Side-chain variants of a minibinder against Streptomyces RelE

A lone tryptophan, set on a strand among aliphatic side chains and flanked by charged ones, marked the binding site on RelE, the mRNA-degrading toxin of the Streptomyces RelBE toxin-antitoxin system. All structures and binding outcomes here were computed, and none came from measurement.

Target sequence: MTYKVTLDEDAKRGMAQLTPARRRAVHEAMQGPLAARPLTVGRVKSGSGPTALRVLALESAGVSIGYRVYNDRVEVTVVWLLGHP

Starting binder, 69 residues: QSLFISEEQFRNIARNSSPDDVVELMVKYYGRPGLARKLREAFASARDPDEGVRAAYAVVRRVAREEAQ

Backbone model:
Amino acid sequence: MTYKVTLDEDAKRGMAQLTPARRRAVHEAMQGPLAARPLTVGRVKSGSGPTALRVLALESAGVSIGYRVYNDRVEVTVVWLLGHP
Amino acid sequence: QSLFISEEQFRNIARNSSPDDVVELMVKYYGRPGLARKLREAFASARDPDEGVRAAYAVVRRVAREEAQ
């Protein structure tokens, strides 16, 4: 089962502010682990529920991805991006 | 001086996260004594969510400025 992974408008602006290397890492995560196993690859944050915020930390690339999973539509929406120090 | 997070990025995160989630994320990457308390105080003392986010970002910006020294 492959999820459709999209960026919302806030996340698109966040993508534009990343370095090219970090943007590539985010794209690879969206095409790979987020599309394949979004419910297992990230960590659920507080505010539980079916669409709780999840975070995938790409530690080697230096970027974290905030996302939500909509299982009924087989969709993942990336809602923010954070470049690490 | 360069910050690793812009105000726009911080607002995007805060819009999609609870204050506790924001605090946890900032402490993970800026881990300084008292940061969690200062961020929680900023969110708790605010009259509305926008004031809270603005006050919290001011704390983050000050910490980032100190680390660049």

The binder's first two helices met the target around that tryptophan, Trp80, and nearby Leu82. Each design was made from, and compared with, the incumbent, meaning the best design so far.

The first design carried D21F in binder helix 2, where Asp21 had rested against target Lys45 and Ser46 and hydrogen-bonded to the serine. With D21F in place, predicted binding was weaker than for the starting design. No reliable pose emerged, but a phenyl ring could not have supplied those hydrogen bonds.

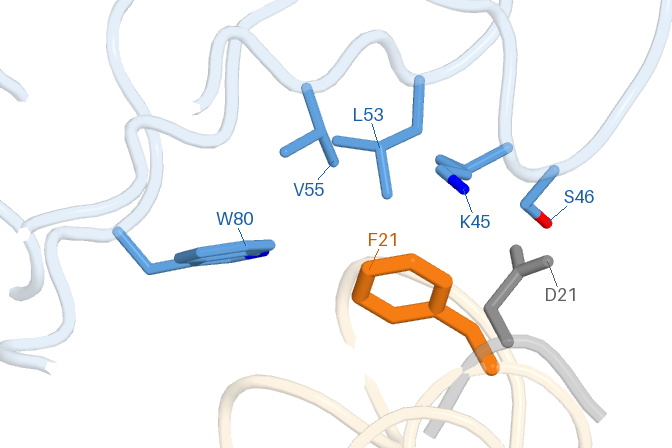
D21F, with the old side chain in gray, the new one in orange, and target residues including Lys45, Ser46 and Trp80 in blue. Only one of the repeated predictions is pictured each time, with dashes for its possible hydrogen bonds; the text counts only contacts that most of the models share.

S17L changed the loop between those helices, where Ser17 only grazed target Leu53 and Trp80. In this variant, modelled recognition was poorer than in the incumbent. The complex could not be placed with confidence, leaving the cause open.

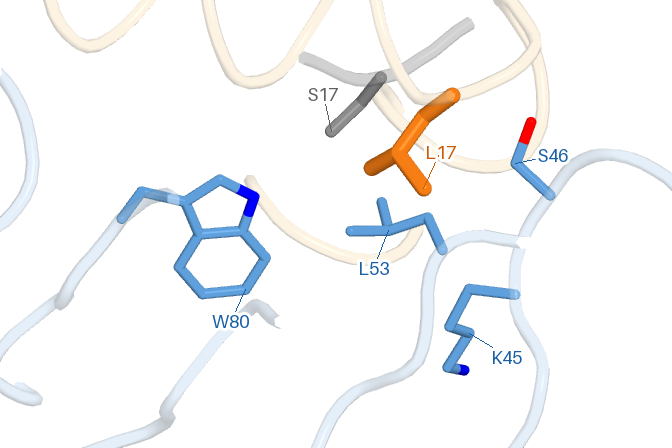
S17L beside target Lys45, Ser46, Leu53 and Trp80.

N16H replaced a helix 1 asparagine that lay against target Val79 and made a backbone hydrogen bond to Arg68. It yielded a binder predicted to grip more firmly, which became the incumbent. His16 kept those contacts, reached target Trp80 and hydrogen-bonded to Asp10. A polar ring probably suited this boundary between hydrophobic and charged surface.

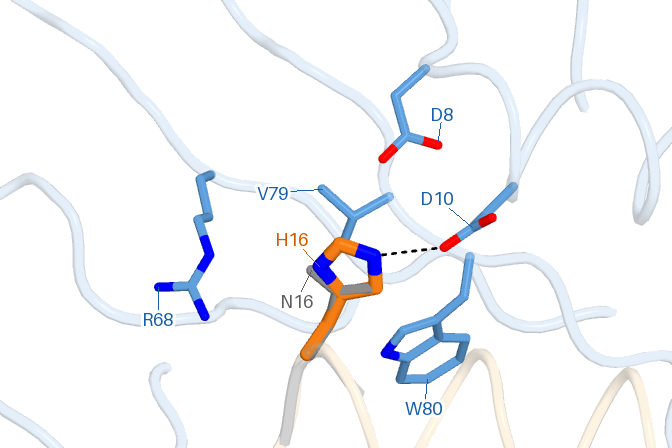
N16H among target Asp10, Arg68, Val79 and Trp80.

D21S shortened the aspartate that bonded to both the side chain and backbone of target Ser46. If tested, it was expected to come out behind the incumbent. Ser21 bonded to the target's Lys45 backbone instead, binder Ser18 lost its bond to Ser46, and contacts around binder His16 shifted. Both replacements of Asp21 suggested that its polar contacts mattered at this stage.

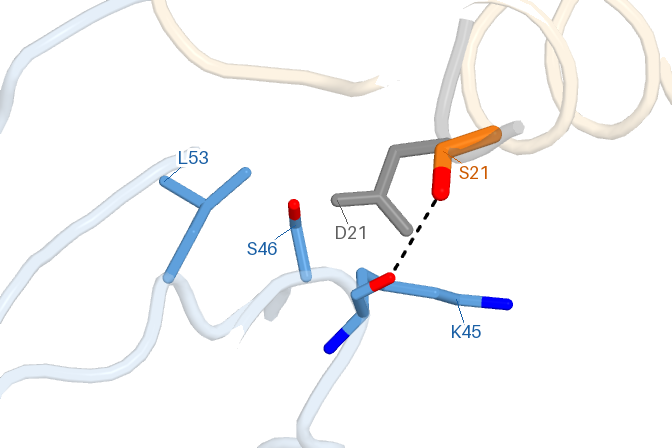
D21S near target Lys45, Ser46 and Leu53.

Y29A removed a helix 2 ring that touched target Leu82, His84 and Pro85, with hydrogen bonds to Ser64 and His84. With Y29A in place, computed binding was about the same, and the incumbent stayed. Ala29 still touched Leu82 and His84, and although contacts shifted elsewhere too, the tyrosine's hydrogen bonds seemed to offer little net benefit.

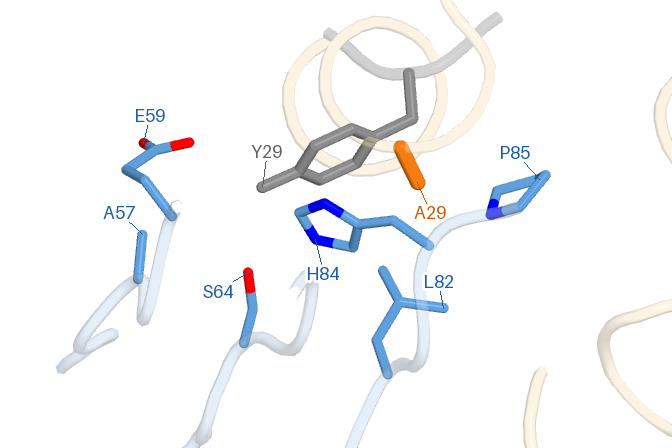
Y29A with target Ser64, Leu82, His84 and Pro85.

Y29Q put an amide in place of the same tyrosine, beside the target's C-terminal residues. Predicted recognition was far poorer than in the incumbent. No dependable pose was found, and since alanine had been tolerated, loss of the ring alone could not explain the drop.

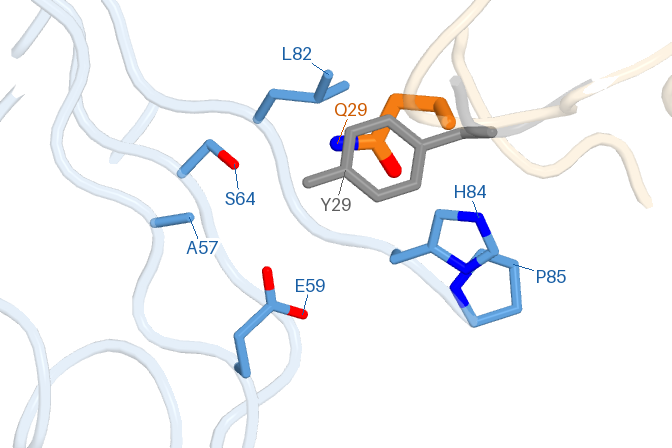
Y29Q with target Ser64, Leu82, His84 and Pro85.

R47P altered a binder loop arginine that had no lasting contact with the target. It yielded a binder predicted to hold on about as firmly as the incumbent, and was not kept. The proline likewise stayed out of the interface.

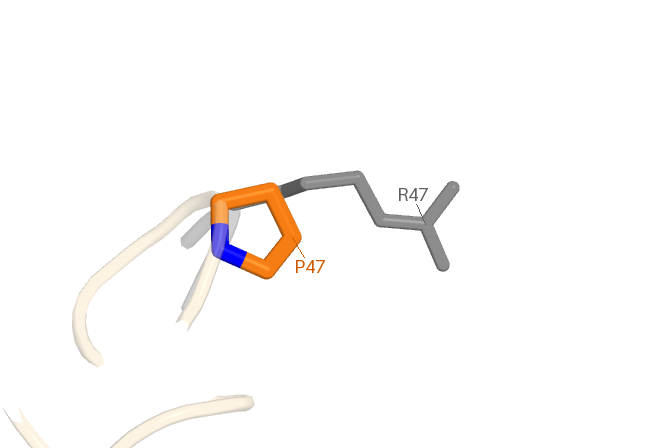
R47P, with no target residue near enough to be drawn.

H16D exchanged the histidine that touched target Asp10, Arg68, Val79 and Trp80. In a test, it was expected to fall far behind the incumbent. Its pose was uncertain, but a short carboxylate would plausibly give up packing on Trp80 and be repelled by Asp10.

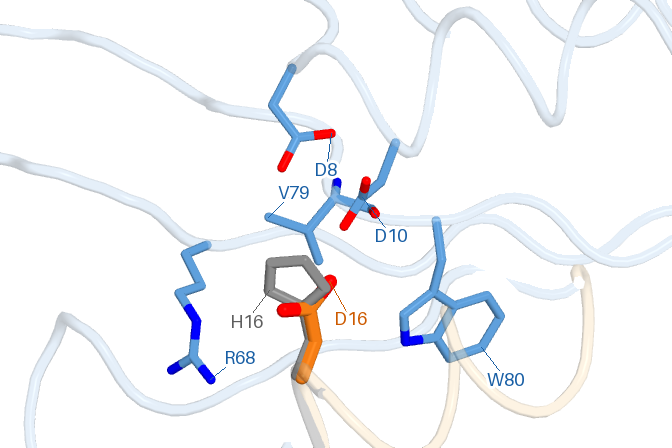
H16D laid onto the earlier design's pose, with target Asp8, Asp10, Arg68, Val79 and Trp80.

Q9I replaced a helix 1 glutamine that leaned on target Gln17. With isoleucine there, modelled binding roughly matched the incumbent's, so glutamine stayed. Ile9 still touched Gln17, while binder Ser6 gained a hydrogen bond to that residue and binder Tyr30 met target Pro85. The added contacts brought no evident advantage.

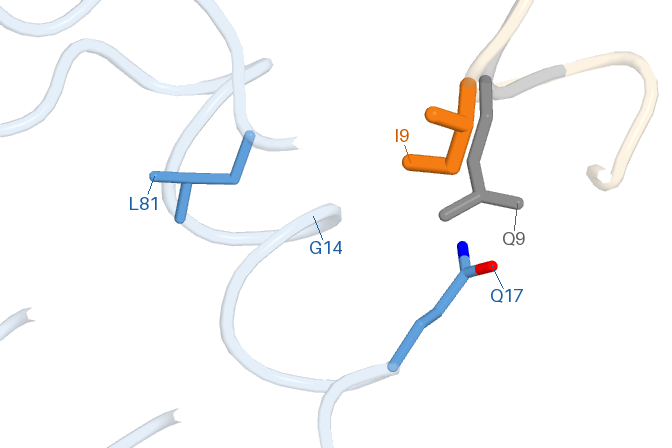
Q9I near target Gly14, Gln17 and Leu81.

I13Y enlarged the helix 1 isoleucine seated on target Trp80 and Leu82. In this variant, computed recognition was far poorer than in the incumbent. There was no trustworthy pose to inspect, though the larger, rigid side chain may have crowded a closely fitted patch.

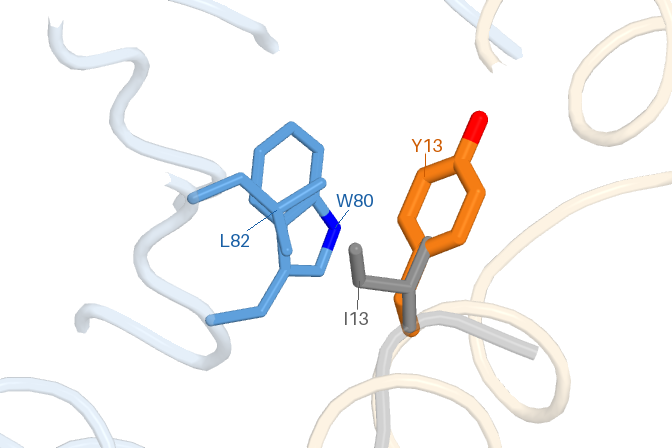
I13Y against target Trp80 and Leu82.

S17M lengthened the loop serine that had only brushed target Leu53 and Trp80. It yielded a binder with a firmer predicted grip and joined N16H in the incumbent. Met17 lay against target Lys45, Leu53 and Trp80, and binder Asn12 gained a hydrogen bond to the Val79 backbone. Binder His16 reached Leu53 but lost its bond to Asp10, which was apparently dispensable. A flexible, unbranched chain may have fitted where leucine could not, although leucine had been tried before His16 was present.

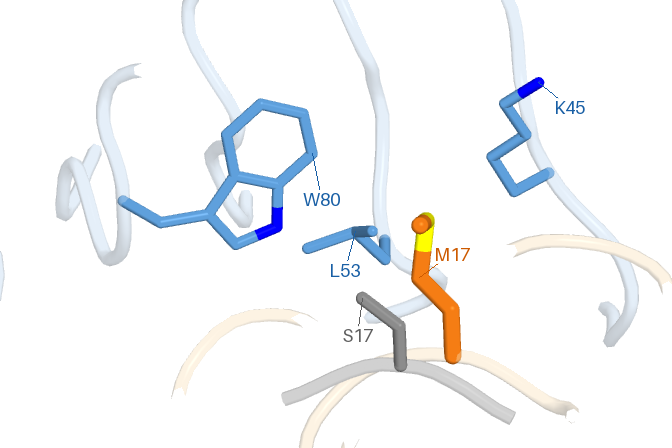
S17M beside target Lys45, Leu53 and Trp80.

Y29K replaced the tyrosine, which by then bonded to target Ser64 and touched His84 and Pro85. If tested, it was expected to come out far ahead of the incumbent, and it was carried forward. Lys29 ran along target Leu82 and His84 and hydrogen-bonded to the Gly83 backbone. Binder Gln9 also gained a bond to the target's Leu81 backbone, and binder Lys28 reached His84. Lysine probably combined slender packing with a charged donor of the necessary reach, which alanine, glutamine and tyrosine lacked.

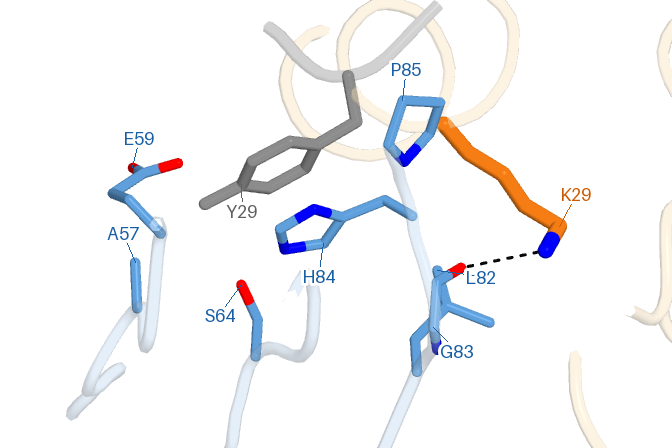
Y29K with target Ser64, Leu82, Gly83, His84 and Pro85.

N12L swapped out a helix 1 asparagine that touched target Asp10 and bonded to the Val79 backbone. With N12L in place, predicted binding was far weaker than for the incumbent. Leu12 touched Asp10 and Trp80 but could not form the hydrogen bond. Extra hydrophobic contact seemed a poor trade for satisfying the target's backbone.

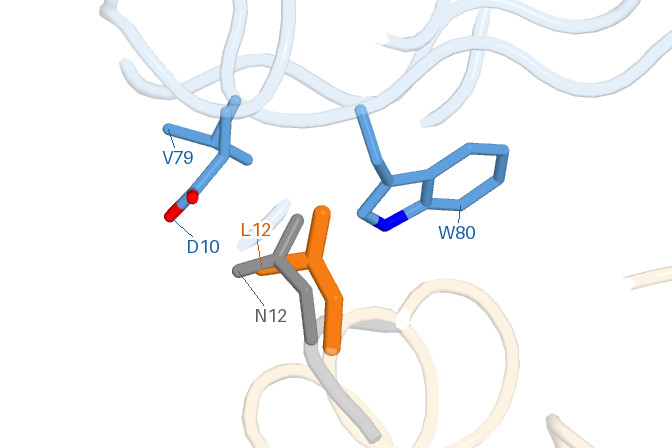
N12L near target Asp10, Val79 and Trp80.

H16E replaced the histidine, now resting on target Leu53, Val79 and Trp80 and bonded to Arg68. Modelled recognition in this variant was far poorer than in the incumbent. Glu16 formed a salt bridge with Arg68 and kept Val79 and Trp80, but lost Leu53. As with aspartate, losing the ring and bringing negative charge near target Asp8 and Asp10 were the likely costs.

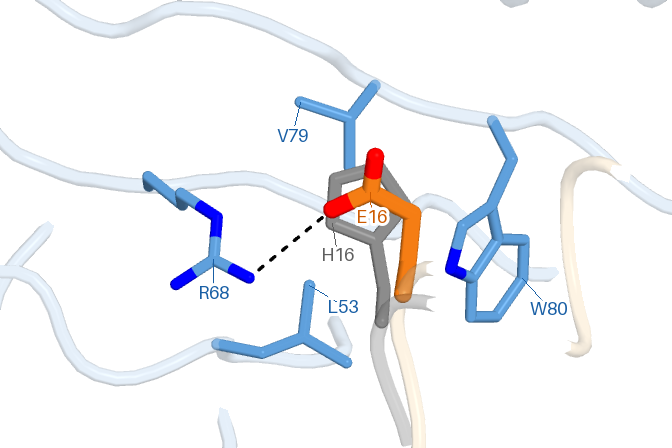
H16E among target Leu53, Arg68, Val79 and Trp80.

I5M changed a loop isoleucine near the binder's N terminus that touched target Leu82. It yielded a binder computed to grip about as firmly as the incumbent, and was not retained. Met5 made the same contact, suggesting some freedom of shape there.

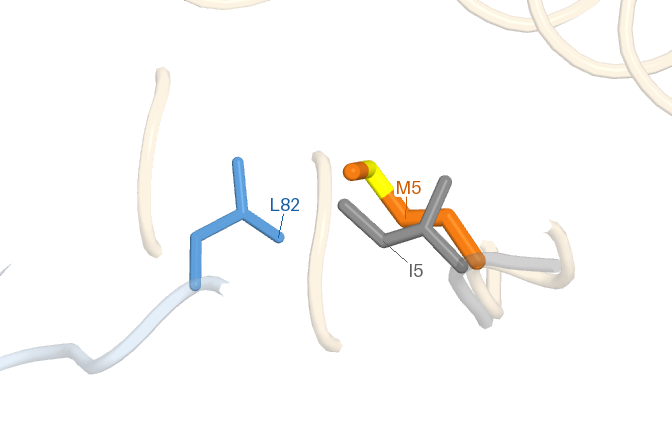
I5M next to target Leu82.

K29W replaced the lysine that lay along target Leu82 and His84 and bonded to the Gly83 backbone. It was expected to trail the incumbent in a test. Trp29 touched target Gly62 and His84 and bonded to Ser64, but the Gly83 bond and Leu82 contact disappeared, and binder Lys28 left His84. As with tyrosine, a ring bonded to Ser64 appeared less useful than lysine's arrangement.

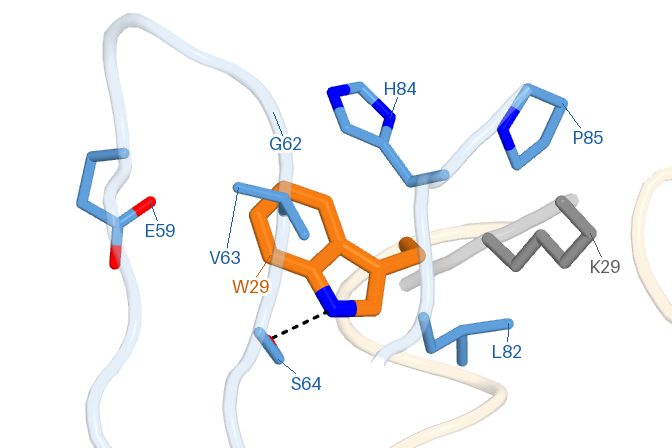
K29W with target Gly62, Ser64, Leu82 and His84.

E24W removed a helix 2 glutamate that formed a salt bridge with target Lys45. With E24W in place, predicted binding was about the same, and the incumbent stood. Trp24 lay against target Lys45 and Val55, so new packing may have offset the lost charge pair.

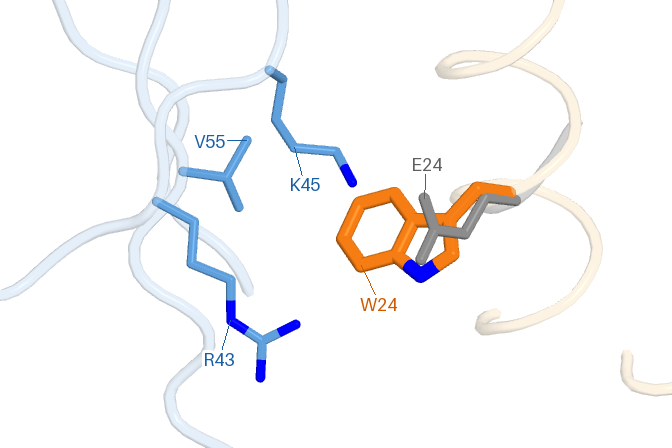
E24W near target Arg43, Lys45 and Val55.

The best design of the series was N16H+S17M+Y29K, which had a confidently modelled interface and was predicted to bind far better than the start.

Final sequence: QSLFISEEQFRNIARHMSPDDVVELMVKKYGRPGLARKLREAFASARDPDEGVRAAYAVVRRVAREEAQ

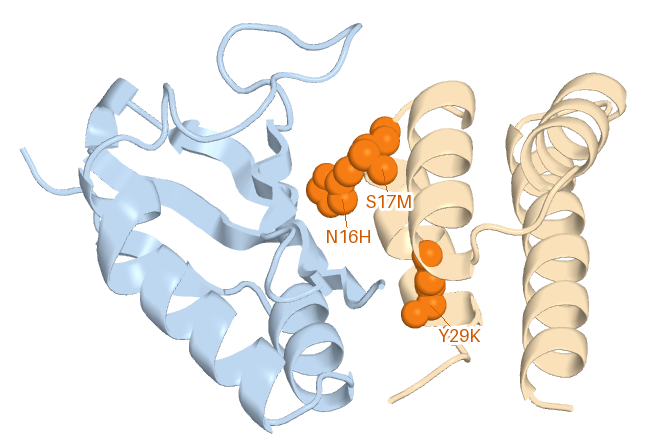
The whole final complex, with the target in pale blue, the binder in pale orange, and the side chains changed by N16H+S17M+Y29K as orange spheres.

Overall, the predictions favored aliphatic cover for target Trp80 and Leu82, supplied by binder Ile13 and the unvaried Leu25, with a histidine ring at 16 and a flexible methionine at 17 extending it to target Leu53. Around that core they favored side chains that bonded to the target's backbone, Asn12 to Val79 and Lys29 to Gly83, along with aspartate at 21 beside target Lys45 and Ser46. Binder positions 5, 9, 24 and 47 each tolerated the one replacement tried, without gain. The predictions argued against acids at 16, tyrosine at 13, leucine at 12 or 17, phenylalanine or serine at 21, and glutamine or tryptophan at 29.